Side-chain edits in a minibinder against a Bacteroidota acylphosphatase

The target is an acylphosphatase from Bacteroidota, with the sequence MRKSFNIIVAGKVQGVWFRSSTLRKASDLTIVGWVRNCENGNVEIHAEGEEMDLELFVEWCKVGPELARVDDITVSEAKEVRCDDFLIANKSIG

The starting binder has the sequence SEKEVKQIFVDAIMDILAKYSIATAKEMKKLEKLSIKDLFKILVELVKKGIKIPELLKKIMKGFYEKNPEELKGIPFSIKDLEQ

Folding the sequences together gives this model.
Amino acid sequence: MRKSFNIIVAGKVQGVWFRSSTLRKASDLTIVGWVRNCENGNVEIHAEGEEMDLELFVEWCKVGPELARVDDITVSEAKEVRCDDFLIANKSIG
Amino acid sequence: SEKEVKQIFVDAIMDILAKYSIATAKEMKKLEKLSIKDLFKILVELVKKGIKIPELLKKIMKGFYEKNPEELKGIPFSIKDLEQ
């Protein structure tokens, strides 16, 4: 069953290769969507994929890449936007 | 390790792509198929064009260059190019 999540990641998560690592993880799990740096220091992710793959993706987001320190993660259901790839975005793509 | 350095080079190029163009998982996969030498060449070209890169990346590029002089032979690059 396909789902769409919005994921907010807080901590030391910018300037640590979080966005590119997210692309790599999303590609590995056949997840489409986008990732961006927020002005408040958070990382925001939109993720669309199979529910089981999204669960693995969310677990990865709780850790992030080696240089990151993830302090908190907020996951909510999101409206599907039918992305065809995963990309790094400068703004939310709604 | 060399795998870690290659991953860092791919990540850095993707961050630059995201700033100036479109950075997708498809583009990342294309970069991951390149040799670490080719990825280093791309970073050198970007630096020579004036693209600013993080200090951590400069240290990694310097270390890779110093440890691999024969592999990187013929690349028009000097450690001083990183000092800007």

All structures and binding effects here are computed estimates that would need confirmation by experiment.

Carrying D11F/K29R, the binder is predicted to bind better than the starting design, and this mutant becomes the incumbent. In helix 1, D11 hydrogen-bonds to target S20 and forms a salt bridge with R24. Its replacement gives up that charge pair but spreads its ring across target W17, S20, S21 and R24. In helix 2, R29 keeps the lysine's hydrogen bond to target S27. The broader packing is a plausible cause, although the edits are not separated.

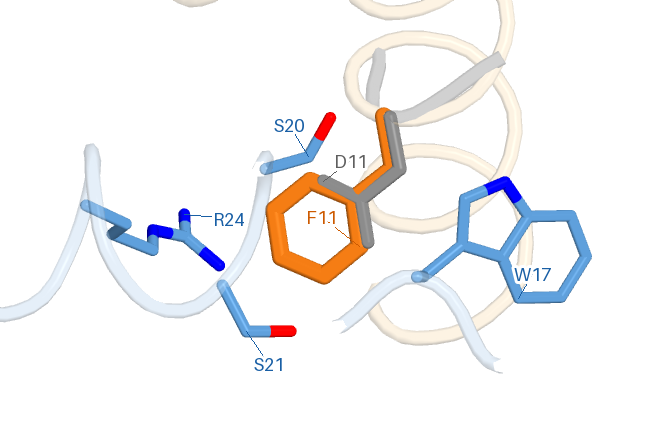
D11F beside target W17, S20, S21 and R24, with the old side chain gray, the new one orange and target residues blue. These views use one predicted model apiece and draw its polar contacts as dashes; only those that persist from model to model count as bonds in the text.

Under A12G/E32K, interaction with the target is predicted to be disfavoured, and the incumbent stays. Binder position 12 only grazes target W17 as either residue. In helix 2, E32K turns a salt bridge with target R24 into a meeting of positive charges, the likelier source of the loss.

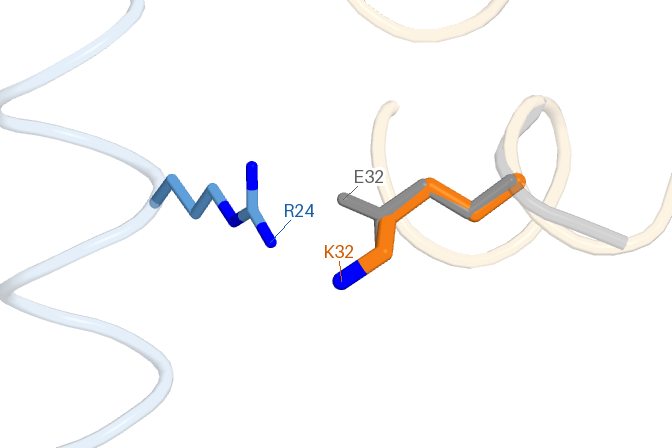
E32K and target R24.

L56Q on the target is a probable wash and is not retained. The helix 4 leucine has no persistent target contact, and glutamine merely brushes target W17 and L67, apparently too lightly to matter.

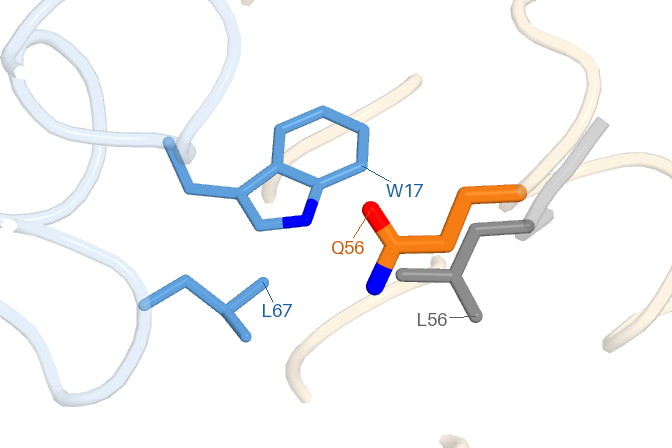
L56Q with target W17 and L67.

After F11E, the binder is expected to show a large loss in affinity relative to the incumbent, and no reliable complex is modelled. This isolated edit suggests that the target surface around W17 and S21 suits a broad nonpolar ring better than a flexible acid, despite the nearby R24.

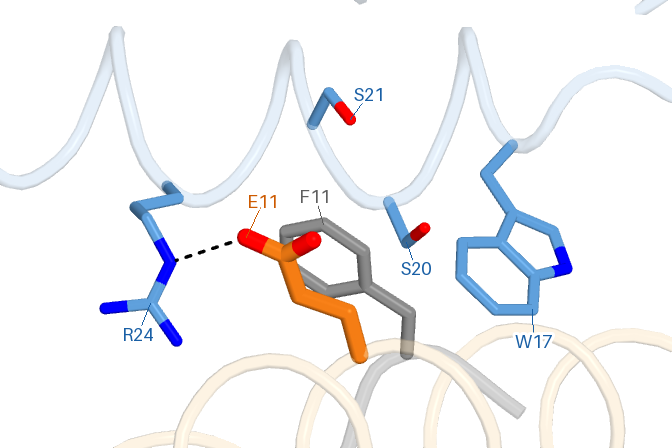
F11E with target W17, S20, S21 and R24.

It seems from the prediction that M28Q, placed in the incumbent, is unfavourable to binding. The helix 2 methionine lies against target S20, L23 and R24. Glutamine trades this packing for a hydrogen bond to the S20 backbone, and binder A25 loses contact with target L23. The polar bond probably cannot repay the lost nonpolar contact.

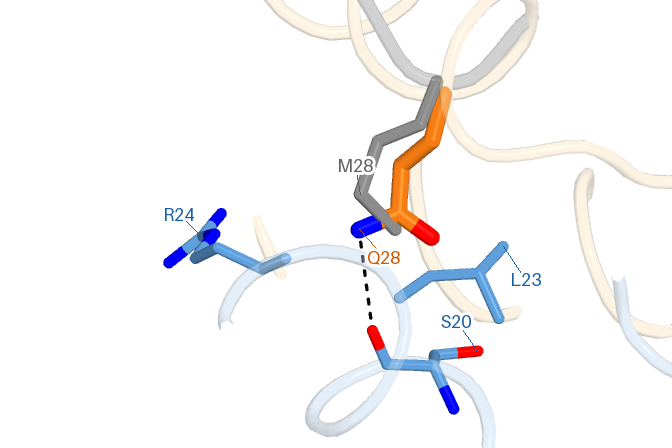
M28Q with target S20, L23 and R24.

Per the model, I8V/T24Q/A25L/R29K probably impairs recognition severely, leaving no dependable pose. In the incumbent, I8 skims target W17, the loop residue T24 rests on target D85 and L87, and R29 bonds to target S27. Binder A25 sits against target L23 while pairing backbones with F86. Leucine might crowd that close approach, but no single edit can be blamed.

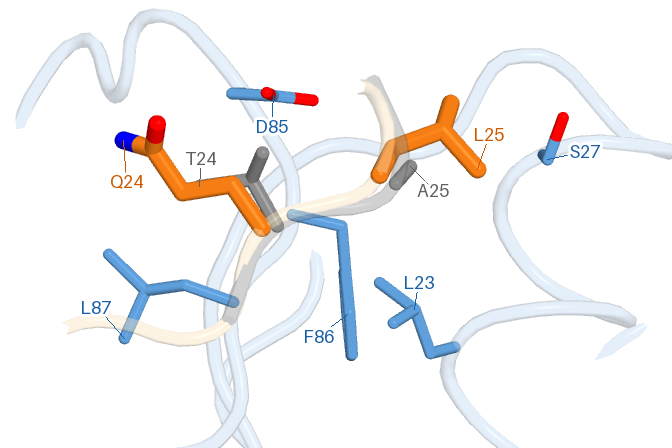
A25L and T24Q with target L23, S27, D85, F86 and L87.

Carrying F11I/A18E, the binder is predicted to be greatly impaired, and its placement is uncertain. Isoleucine is nonpolar but lacks the flat face that F11 offers the target, while A18E puts a charge where helix 1 meets target I88. Either could be responsible.

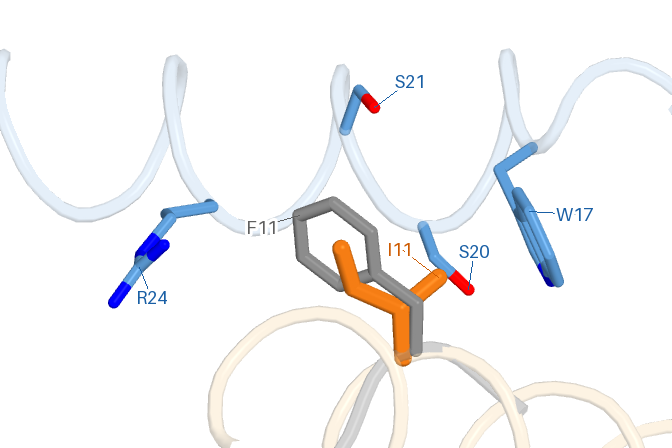
F11I, laid onto the incumbent's pose, with target W17, S20, S21 and R24.

Under L57V, interaction with the target is predicted to be favoured, making this mutant the incumbent. L57 in helix 4 has no lasting target contact, whereas valine packs against target W17. The shorter side chain may let the helix settle nearer the indole ring, outweighing the loss of a hydrogen bond from the binder's F11 backbone to target S20.

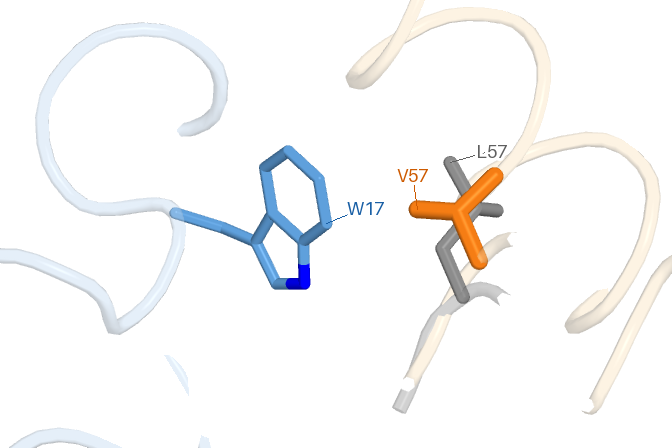
L57V and target W17.

D15L/E32W on the target is a probable impairment, and a large one, with no trustworthy pose. The edits remove the binder acids that pair with target R19 and R24, respectively, along with the hydrogen bond from D15 to target S20. Nonpolar replacements presumably leave these arginines poorly compensated.

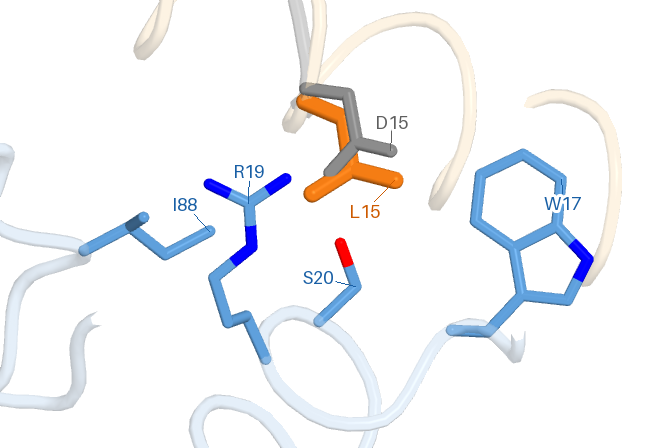
D15L, laid onto the incumbent's pose, with target W17, R19, S20 and I88.

After Q7W/A12G/L56Q/G63A, the binder is expected to gain affinity over the incumbent, and all four edits are carried forward. In helix 1, W7 lies against target R24, which Q7 no longer contacts steadily. Q56 packs against target W17 and hydrogen-bonds to it, where leucine only grazed it, and binder P54 joins the same ring. G12 remains marginal, and A63 stays clear of the target. Binder R29 gains a bond to the target R24 backbone and a salt bridge with D28, while binder E32 loses its salt bridge. Credit belongs to the combination, since L56Q alone was neutral in an earlier background.

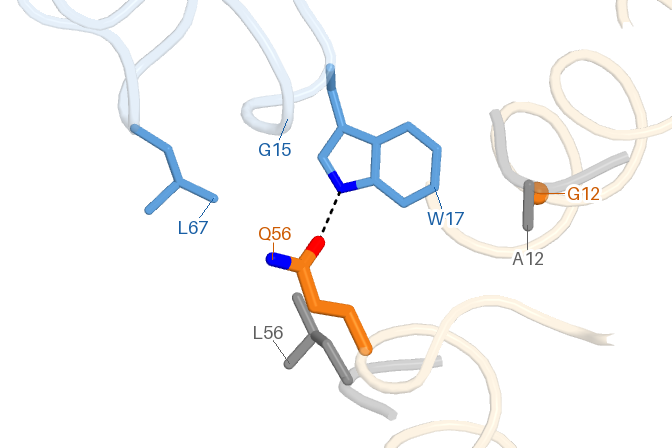
L56Q and A12G with target G15, W17 and L67.

It seems that D15L/A25V is strongly unfavourable to predicted binding. Binder L15 still touches target W17 but cannot pair with R19. V25 keeps the backbone bond to target F86 and extends its packing from L23 to S27 and F86, while binder R29 loses its bond to the target R24 backbone. The added packing evidently does not compensate, and the recurrence of a large loss with D15L points tentatively to the missing salt bridge.

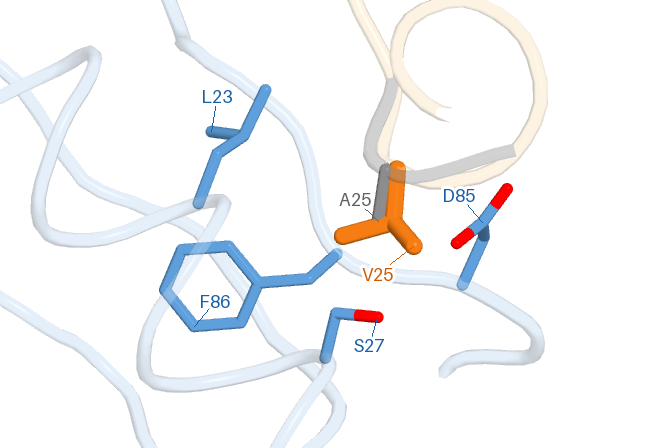
A25V with target L23, S27, D85 and F86.

Per the model, G12Y/A18H/A25G/K26E probably impairs recognition greatly, and no credible pose emerges. Bulky rings replace small binder residues beside target W17 and I88, glycine removes the methyl group against target L23, and an acid arrives where K26 bonds through its backbone to target D85. Crowding, flexibility and repulsion could all contribute.

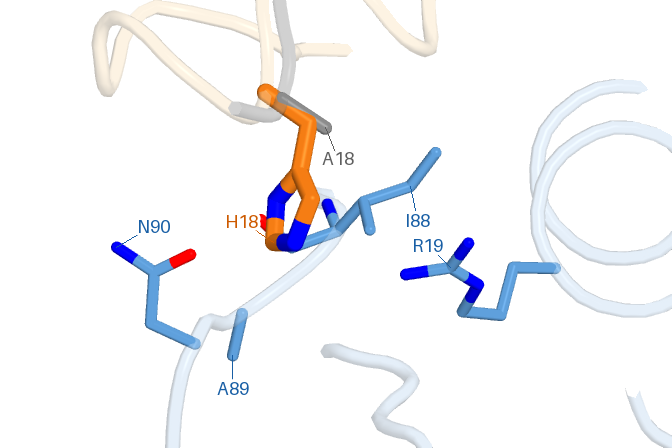
A18H with target R19, I88, A89 and N90.

Carrying M28D, the binder is predicted to bind less well than the incumbent. Aspartate still touches target L23 and exchanges packing on R24 for a salt bridge, but binder W7 and R29 both lose contact with that arginine. Together with M28Q, this suggests that the site prefers a nonpolar chain even to a complementary charge.

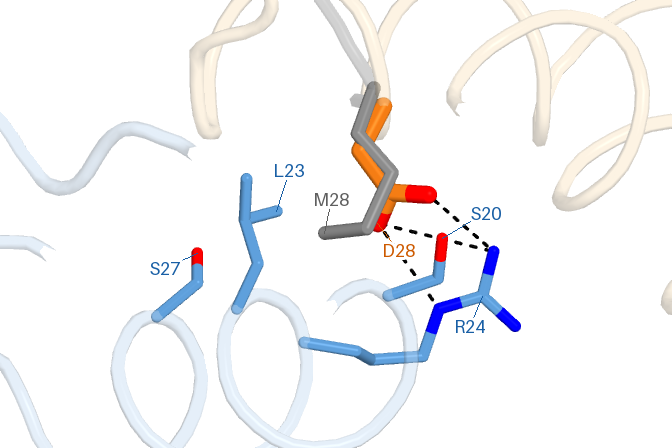
M28D with target S20, L23, R24 and S27.

Under A23F, interaction with the target is expected to be disfavoured. This binder loop position keeps its backbone hydrogen bond with target I88 but no longer packs against it, and binder K3 comes near the like-charged target R24. The ring may be too large for the fit that alanine achieves.

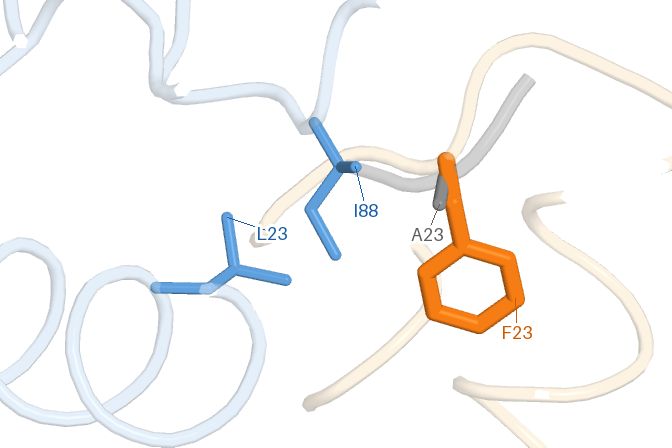
A23F with target L23 and I88.

F11H/A18P/A25I/M28L on the target is a probable impairment of large size. Binder H11 hydrogen-bonds to target S20 and still touches W17, but no longer covers S21 or R24. P18 and L28 retain their predecessors' contacts, though proline may strain helix 1. Binder I25 shifts from target L23 to S27, and the backbone bonds from positions 25 and 26 to target F86 and D85 disappear. The loss may have several sources.

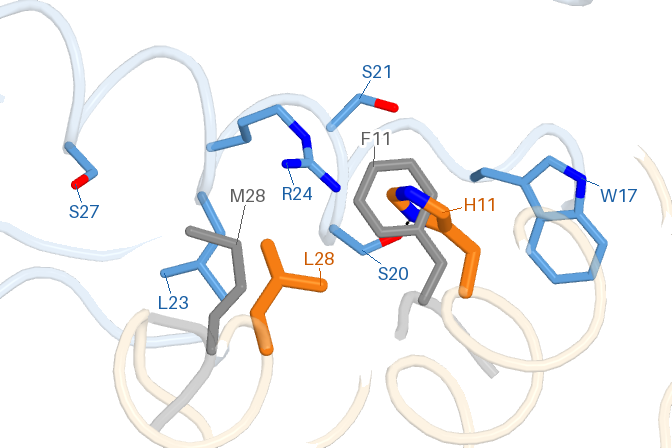
F11H and M28L with target W17, S20, S21, L23, R24 and S27.

After F11D/R29K, the binder is expected to lose much affinity relative to the incumbent, and no reliable pose is found. Restoring these starting residues removes the ring spanning target W17 to R24 and the arginine linking target R24, S27 and D28. The starting design did dock with both, so the later edits may have made the interface more dependent on F11, R29 or the pair.

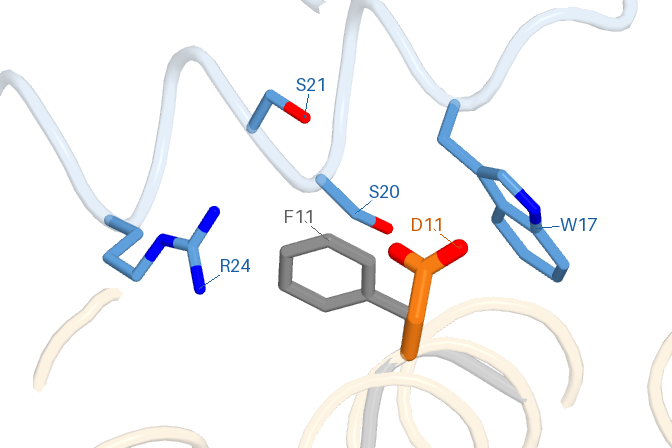
F11D, laid onto the incumbent's pose, with target W17, S20, S21 and R24.

The best design overall carries Q7W/D11F/A12G/K29R/L56Q/L57V/G63A. It is predicted to bind far better than the start, through a confidently modelled interface, and its sequence is SEKEVKWIFVFGIMDILAKYSIATAKEMRKLEKLSIKDLFKILVELVKKGIKIPEQVKKIMKAFYEKNPEELKGIPFSIKDLEQ

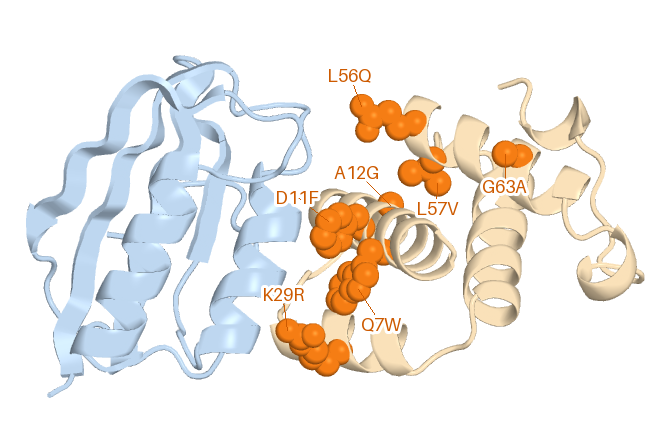
The final complex, with the target pale blue, the binder pale orange and side chains that differ from the start as orange spheres.

Against this target, the predictions favour a broad nonpolar aromatic at binder position 11, an acid at 15 facing target R19, and methionine at 28 across target L23 and R24. Target W17 is best surrounded, with binder V57 supported by its own edit and P54 and Q56 alongside it. Tryptophan at 7 and arginine at 29 suit target R24 and its neighbours, although each arrived with other edits. Small residues at 18, 23 and 25 appear to suit the close approach to the target's D85–I88 loop, where backbone hydrogen bonds should be preserved, though only position 23 is tested alone. The predictions argue against acids at 11, polar residues at 28, bulk at 23 and, more tentatively, removing the acid at 15 or placing a positive charge at 32.